# Mutating a nanobody against a family 2 glycosyltransferase

The target is a glycosyltransferase family 2 protein from a Clostridiales bacterium.

Target sequence: MERGRKPFISILTATYNRAEYLKRAYLSILANSKFGEKIEWLIMDDGSTDNTREVVEKMLGNENLSINYYYQKNMGKMAAINHLTRIATGEYMMDLDSDDMLSENSIEVIKSNVFEVPLTYGFVFLKAYPDRKANGRTI

Starting nanobody, numbered sequentially: QVQLVESGGGLVQSGDSLRLSCTASGRTDSITIMGWYRQAPGKRRELVADILGEDLKFYADSVKGRFTISRDNTKDTVYLQMNSLKPEDTAVYYCNALKVFSREDYWGKGTQVTVSS

The predicted pose of the binder on its target:
Amino acid sequence: MERGRKPFISILTATYNRAEYLKRAYLSILANSKFGEKIEWLIMDDGSTDNTREVVEKMLGNENLSINYYYQKNMGKMAAINHLTRIATGEYMMDLDSDDMLSENSIEVIKSNVFEVPLTYGFVFLKAYPDRKANGRTI
Amino acid sequence: QVQLVESGGGLVQSGDSLRLSCTASGRTDSITIMGWYRQAPGKRRELVADILGEDLKFYADSVKGRFTISRDNTKDTVYLQMNSLKPEDTAVYYCNALKVFSREDYWGKGTQVTVSS
């Protein structure tokens, strides 16, 4: 029925020659996908020359995790994130650096706090609201 | 709180095979990545092969088709089958284990593999 169901969150990752770090990010995102909220992971490969493509192509999603790989010819991190932002479909979105990872309960914490005073989390964008939205975190 | 013990290294001839094993002991229940790195004299340590979770395996290009990594989770043991060994494979081989969420990275003491031409 619900292939059109909106992800709760889009995770945006720009990467360049960070294949080994993406393995850790993947495992952290996969663990968070077991809590029922749909996650969309969008990866922009900014022209890697290591085995980044192979690593990402072997990553498997599940009913609550989609993984999408895109490639661009080394146009810089801001161009990569801007592109991913335009195609993201989640109700919320966040940037996850290619050398970083989620904690075990990151998505649950975000879900529990999205409507309270979440000024302490850094870069979760409220895509469900107009830009410049409450708390000033649209940038 | 995790100890890694490697075994199986040694001196062999070009073309021979070796099997390395690494057994984890201690608090092993949250280890999510295990693998093998190697360091030749004068070179940086490099990844040889690793296993993520139960069955997702990756290999360095220099060993694809010759080396096979496998894992026995009932024994917390990872193996590296090294076939068609070359002098270029000469290095100290280190076992590595990672607990992703606690960001704890564990290393064995290493086992020497020497391949004579």

All structures and binding effects described here are computed predictions, not measurements.

## Round 1: D50G/K57S

The D50G/K57S variant shows a large loss of predicted affinity. In the starting binder's CDR2, Asp50 forms a salt bridge with target Lys23, and the Lys57 backbone hydrogen-bonds to target Lys58. The variant cannot be placed reliably. Losing the bridge may outweigh relief from the like charge of target Glu20, though neither mutation is tested alone.

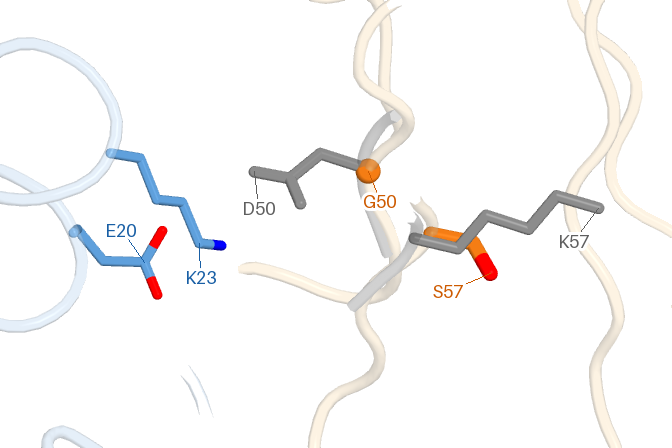
D50G/K57S overlaid on the earlier pose near target Glu20 and Lys23, with old side chains gray, new ones orange and target residues blue. The close-ups each come from a single predicted structure, whose polar contacts are dashed; the text goes by what most predictions agree on, which may be fewer bonds.

## Round 2: F58Y

When F58Y is modeled, the complex is strongly destabilized. Binder Phe58 rests against target Lys23, Val55 and Lys58, whereas the tyrosine variant finds no dependable binding mode. The added hydroxyl may fit poorly among the valine and the lysines' hydrocarbon stems.

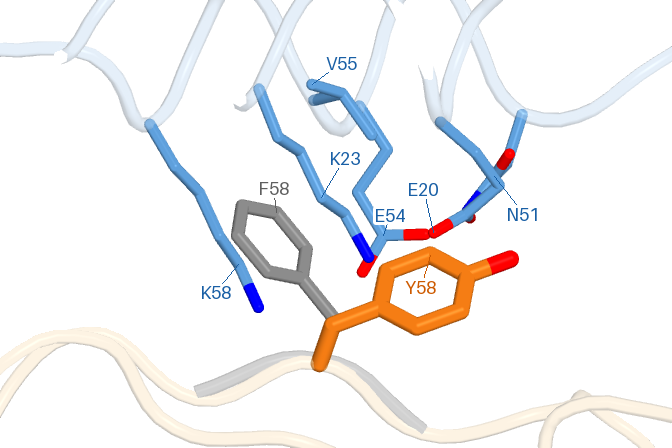
F58Y overlaid on the earlier pose near target Lys23, Val55 and Lys58.

## Round 3: L98I

As for L98I, the binder is predicted to bind better. This CDR3 position touches target Arg24 before and after, and binder Val100 now reaches Arg24 too. Branching closer to the backbone may help seat the loop. The variant becomes the incumbent, the design that subsequent mutations build on.

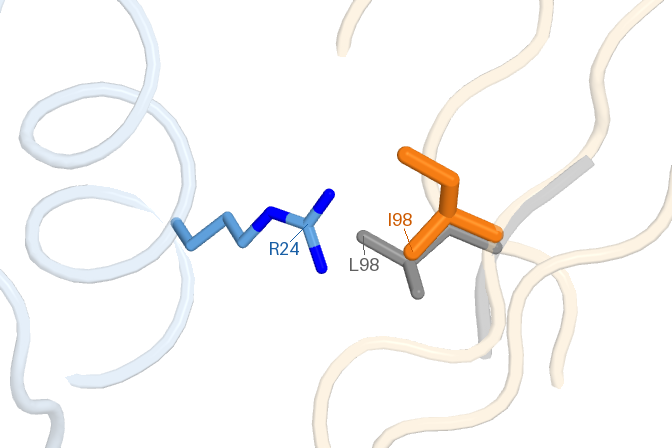
L98I beside target Arg24.

## Round 4: G53S/I98F

Predicted affinity for G53S/I98F improves on the incumbent, and both mutations are kept. Binder Phe98 retains target Arg24 and adds Met101, plausibly because a ring spans more surface. Binder Val100 gains contact with target Leu27 and Ser28, and binder Arg103 hydrogen-bonds to the Met101 backbone. CDR2 position 53 makes no persistent contact either way, but its contribution cannot be separated.

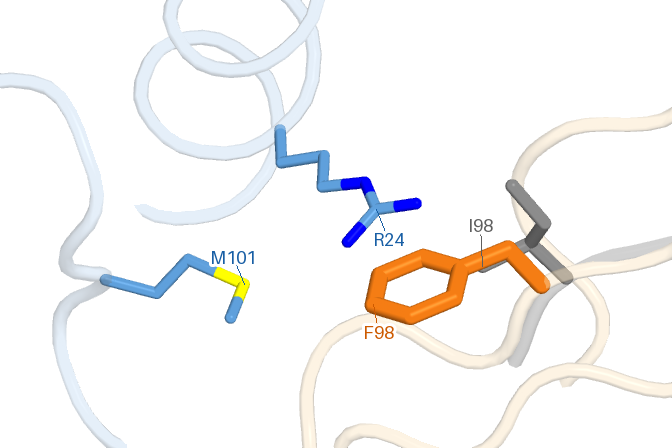
I98F with target Arg24 and Met101.

## Round 5: L56Y/D105L

The L56Y/D105L variant loses much of its predicted affinity. In the incumbent, Leu56 lies against target Tyr26 and Lys58, while CDR3's Asp105 pairs with target Arg24. Leucine cannot maintain that salt bridge, a possible reason why no reliable complex emerges.

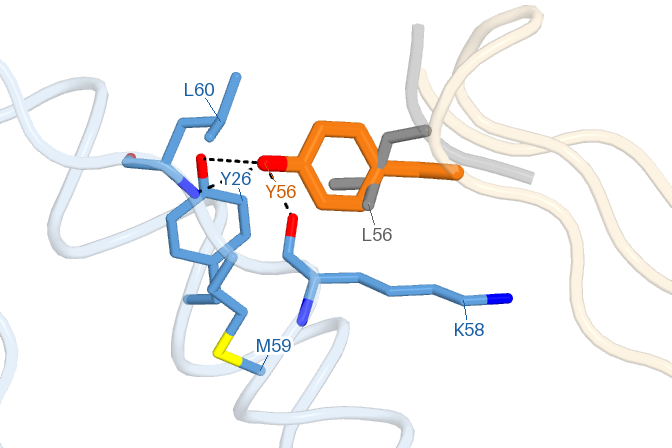
L56Y near target Tyr26, Lys58 and Met59.

## Round 6: L52F/V100K

Modeling L52F/V100K gives a much less stable complex, of uncertain geometry. The incumbent's Leu52 touches target Lys23 and Leu27, and its Val100 touches target Leu27, Ser28 and Met101. Phenylalanine may crowd the first site, while lysine brings charge to the largely nonpolar second.

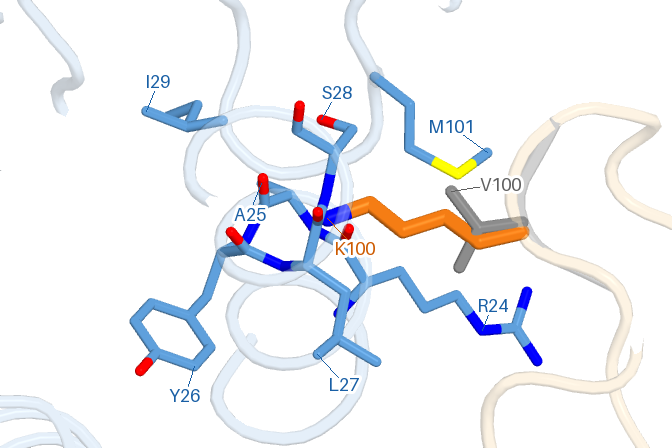
V100K overlaid on the earlier pose near target Leu27, Ser28 and Met101.

## Round 7: I33A/F58I/F98Q

With I33A/F58I/F98Q, the binder is expected to bind far worse. CDR1's Ile33, which touches target Arg24 and Leu27, is shortened, and the rings facing target Val55 and Met101 disappear. Removing so much nonpolar surface could explain why the variant has no convincing placement.

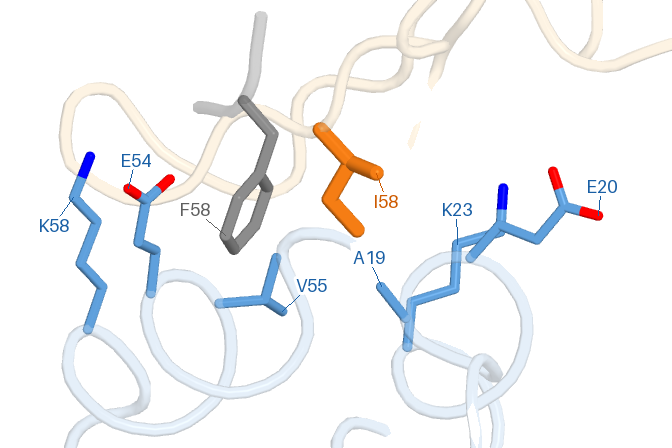
F58I near target Lys23, Val55 and Lys58.

## Round 8: I33V/F98M

Computed affinity for I33V/F98M falls far below the incumbent's. Both binder positions stay hydrophobic, yet no trustworthy pose results. Shape may matter here: valine has less reach toward target Leu27, and flexible methionine offers no flat face to target Arg24 and Met101.

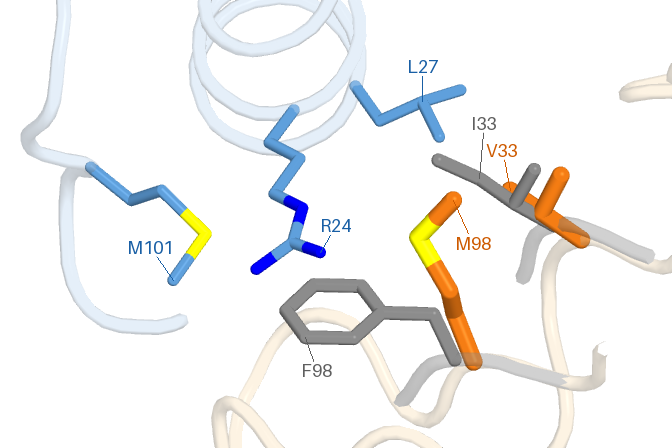
I33V/F98M with target Arg24, Leu27 and Met101.

## Round 9: L52Y/D105G

The L52Y/D105G variant suffers a large predicted loss, and its orientation is unresolved. Tyrosine enlarges the binder side chain facing target Lys23 and Leu27, while glycine removes the salt bridge to target Arg24. Either change could be responsible.

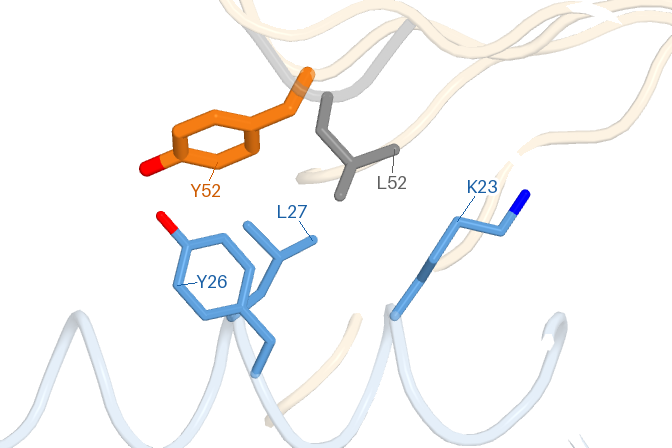
L52Y beside target Lys23, Tyr26 and Leu27.

## Round 10: T32N/L52K/L56I

When T32N/L52K/L56I is modeled, the complex is greatly weakened and has no clear arrangement. The incumbent's Thr32 only grazes target Leu27, but its two leucines make fuller contacts. Lysine at 52 might repel target Lys23, and isoleucine at 56 might fit target Tyr26 and Lys58 less well.

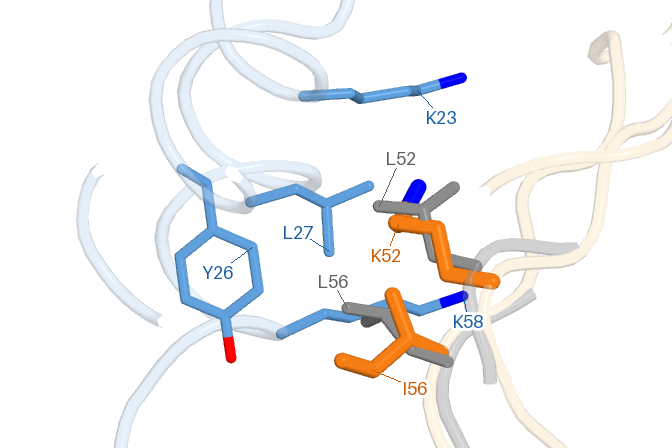
L52K/L56I overlaid on the earlier pose near target Lys23, Tyr26, Leu27 and Lys58.

## Round 11: T32A/V100L/S102A

As for T32A/V100L/S102A, predicted binding improves, and all three mutations carry forward. Binder Leu100 meets target Leu27, Ser28 and Met101, just as valine does. Binder position 32 still brushes Leu27, and 102 has no lasting contact. Leucine may fill the space better, but the unchanged contacts do not explain the gain.

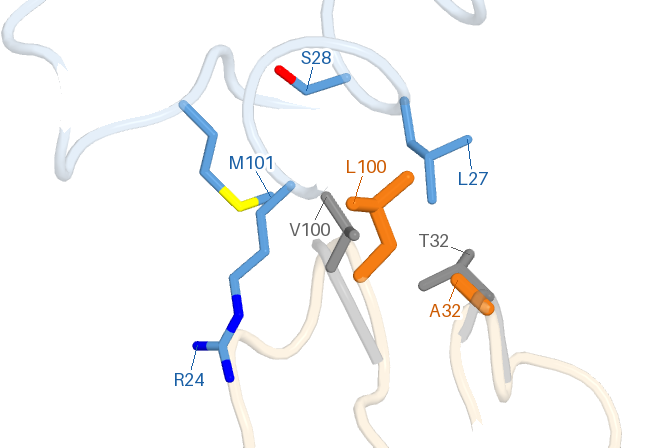
T32A/V100L with target Leu27, Ser28 and Met101.

## Round 12: D50G/L100Y/R103F

Predicted affinity for D50G/L100Y/R103F declines steeply from the incumbent's, with no reliable pose. The mutations remove two salt bridges, from binder Asp50 to target Lys23 and from binder Arg103 to target Asp100, plus Arg103's hydrogen bond to the backbone of target Met101. Tyrosine may also be too bulky beside target Leu27.

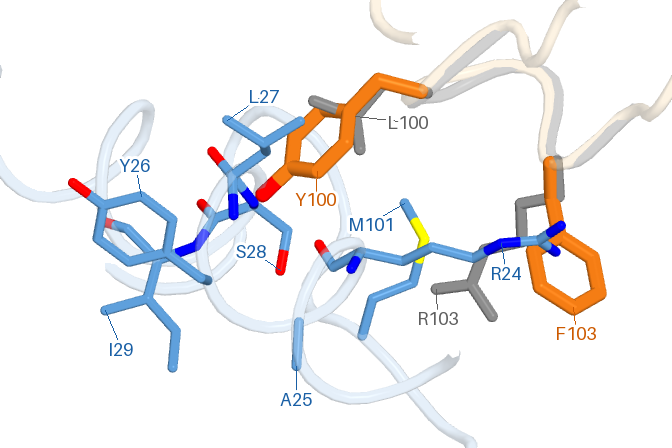
L100Y/R103F overlaid on the earlier pose near target Leu27, Ser28 and Met101.

## Round 13: K57N/F58M

The K57N/F58M variant shows a large drop in computed affinity. Binder Asn57 hydrogen-bonds to target Lys58, but the nanobody shifts. Its Met58 keeps target Val55 while trading Lys23 and Lys58 for Ala19, Glu20 and Asn51, and its Asp50 loses packing against Lys23. A new backbone hydrogen bond from binder Tyr59 to Asn51 apparently cannot compensate.

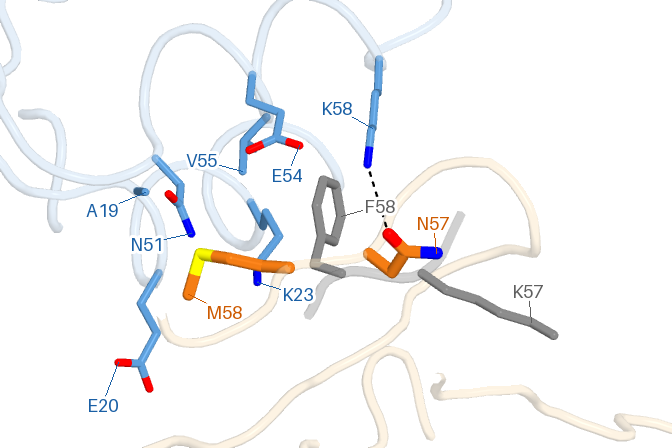
K57N/F58M among target Glu20, Lys23, Asn51, Val55 and Lys58.

## Round 14: L52H/F58E

Modeling L52H/F58E destabilizes the complex severely. Binder Glu58 gains a salt bridge to target Lys23 and a hydrogen bond to target Asn51. However, the binder's His52 and Asp50 no longer nestle against Lys23, and its Leu56 switches from target Lys58 to Lys23. The new polar bonds seem a poor exchange for the original packing.

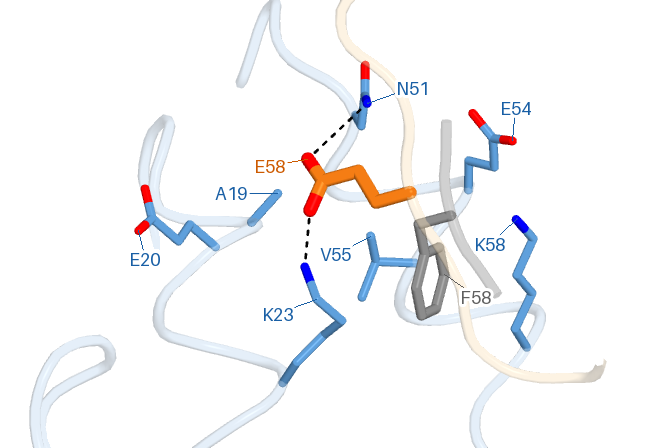
F58E with target Lys23, Asn51 and Val55.

## Round 15: L56K/L100E

With L56K/L100E, the binder is expected to bind much worse, and its placement is uncertain. Both mutations put charges where leucines provide nonpolar contact. Lysine may repel target Lys58, and glutamate would probably have to shed water to sit against target Leu27 and Met101.

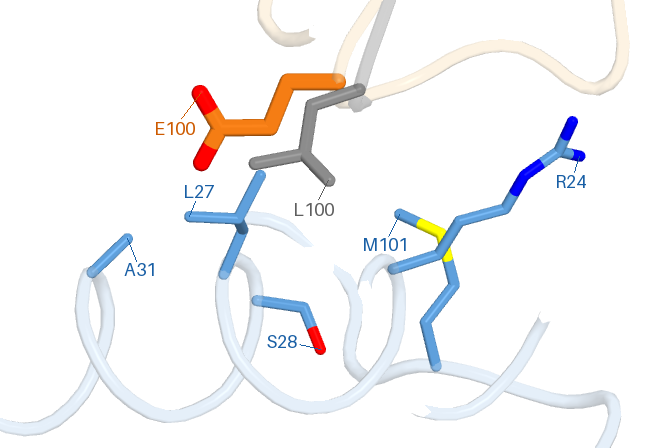
L100E overlaid on the earlier pose near target Leu27, Ser28 and Met101.

## Round 16: S30G/F101W

Computed affinity for S30G/F101W rises above the incumbent's, so both mutations stay. Binder Trp101 touches the same target residues as phenylalanine: Ser28, Ala31, Met101, Ser103 and Glu104. Its larger ring may cover them more fully. CDR1 position 30 has no consistent contact, though an indirect effect of glycine remains possible.

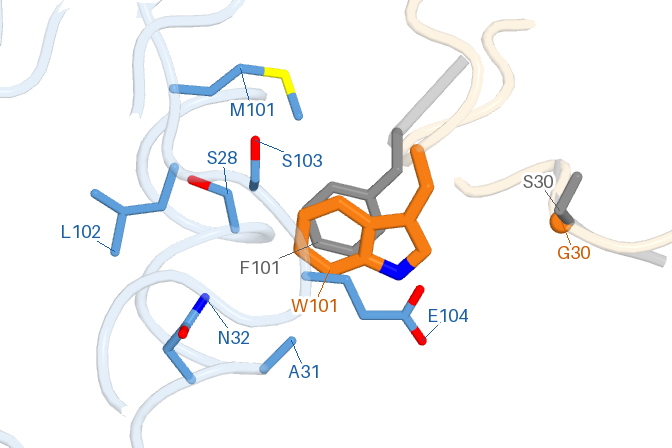
S30G/F101W near target Ala31, Met101 and Glu104, with the earlier binder overlaid on the new pose.

## Round 17: L56Y/W101Y

The L56Y/W101Y variant brings a large predicted loss. Binder Tyr56 adds contact with target Met59 and a hydrogen bond to the backbone of target Val55. Binder Tyr101, however, retains only target Glu104, suggesting that uncovering this patch costs more than CDR2 gains.

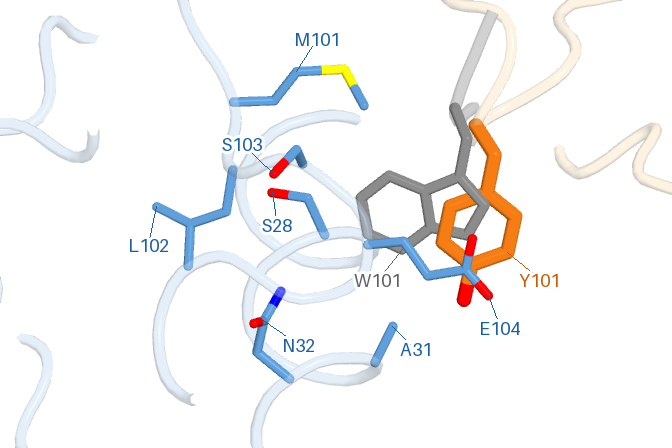
W101Y near target Ser28, Ala31, Met101 and Glu104.

## Round 18: F98L/L100V

When F98L/L100V is modeled, the complex is strongly destabilized. These restored starting residues still reach the target helix, Leu98 at Arg24 and Val100 at Leu27 and Ser28. Yet both lose target Met101, as does binder Trp101, suggesting that the three CDR3 side chains enclose it together.

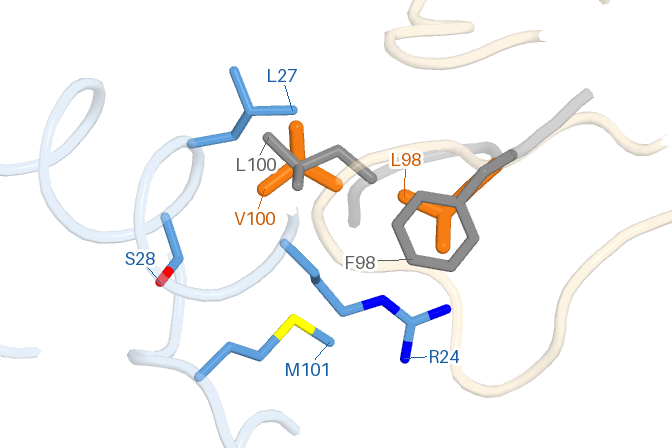
F98L/L100V with target Arg24, Leu27, Ser28 and Met101.

## What the predictions favor

The best design comes from round 16. It carries S30G/T32A/G53S/L98F/V100L/F101W/S102A and is predicted to bind far better than the start, with a confidently modeled interface.

Final sequence: QVQLVESGGGLVQSGDSLRLSCTASGRTDGIAIMGWYRQAPGKRRELVADILSEDLKFYADSVKGRFTISRDNTKDTVYLQMNSLKPEDTAVYYCNAFKLWAREDYWGKGTQVTVSS

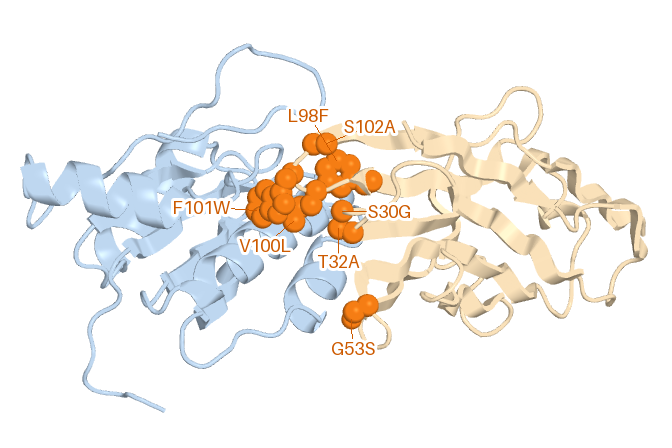
The final complex, with the target pale blue, the binder pale orange and side chains that differ from the start as orange spheres.

In CDR3, the predictions favor large hydrophobic side chains around target Met101: Phe98, Leu100 and Trp101, which also reach target Arg24, Leu27 and Ala31, respectively. They favor retaining the binder's aliphatic Ile33, Leu52 and Leu56, and especially its Phe58, where even an added hydroxyl is costly.

The preferred polar contacts pair binder Asp50 with target Lys23, binder Asp105 with target Arg24, and binder Arg103 with the target backbone at Met101 and Leu102. Framework Lys64 also bridges to target Glu54 but is never varied.

The predictions argue against putting charges at the packing positions, shrinking the CDR3 cluster, placing rings at binder positions 52, 56 or 100, and removing salt bridges. Most of these lessons come from combined mutations, so the overall pattern is firmer than the verdict on any one residue.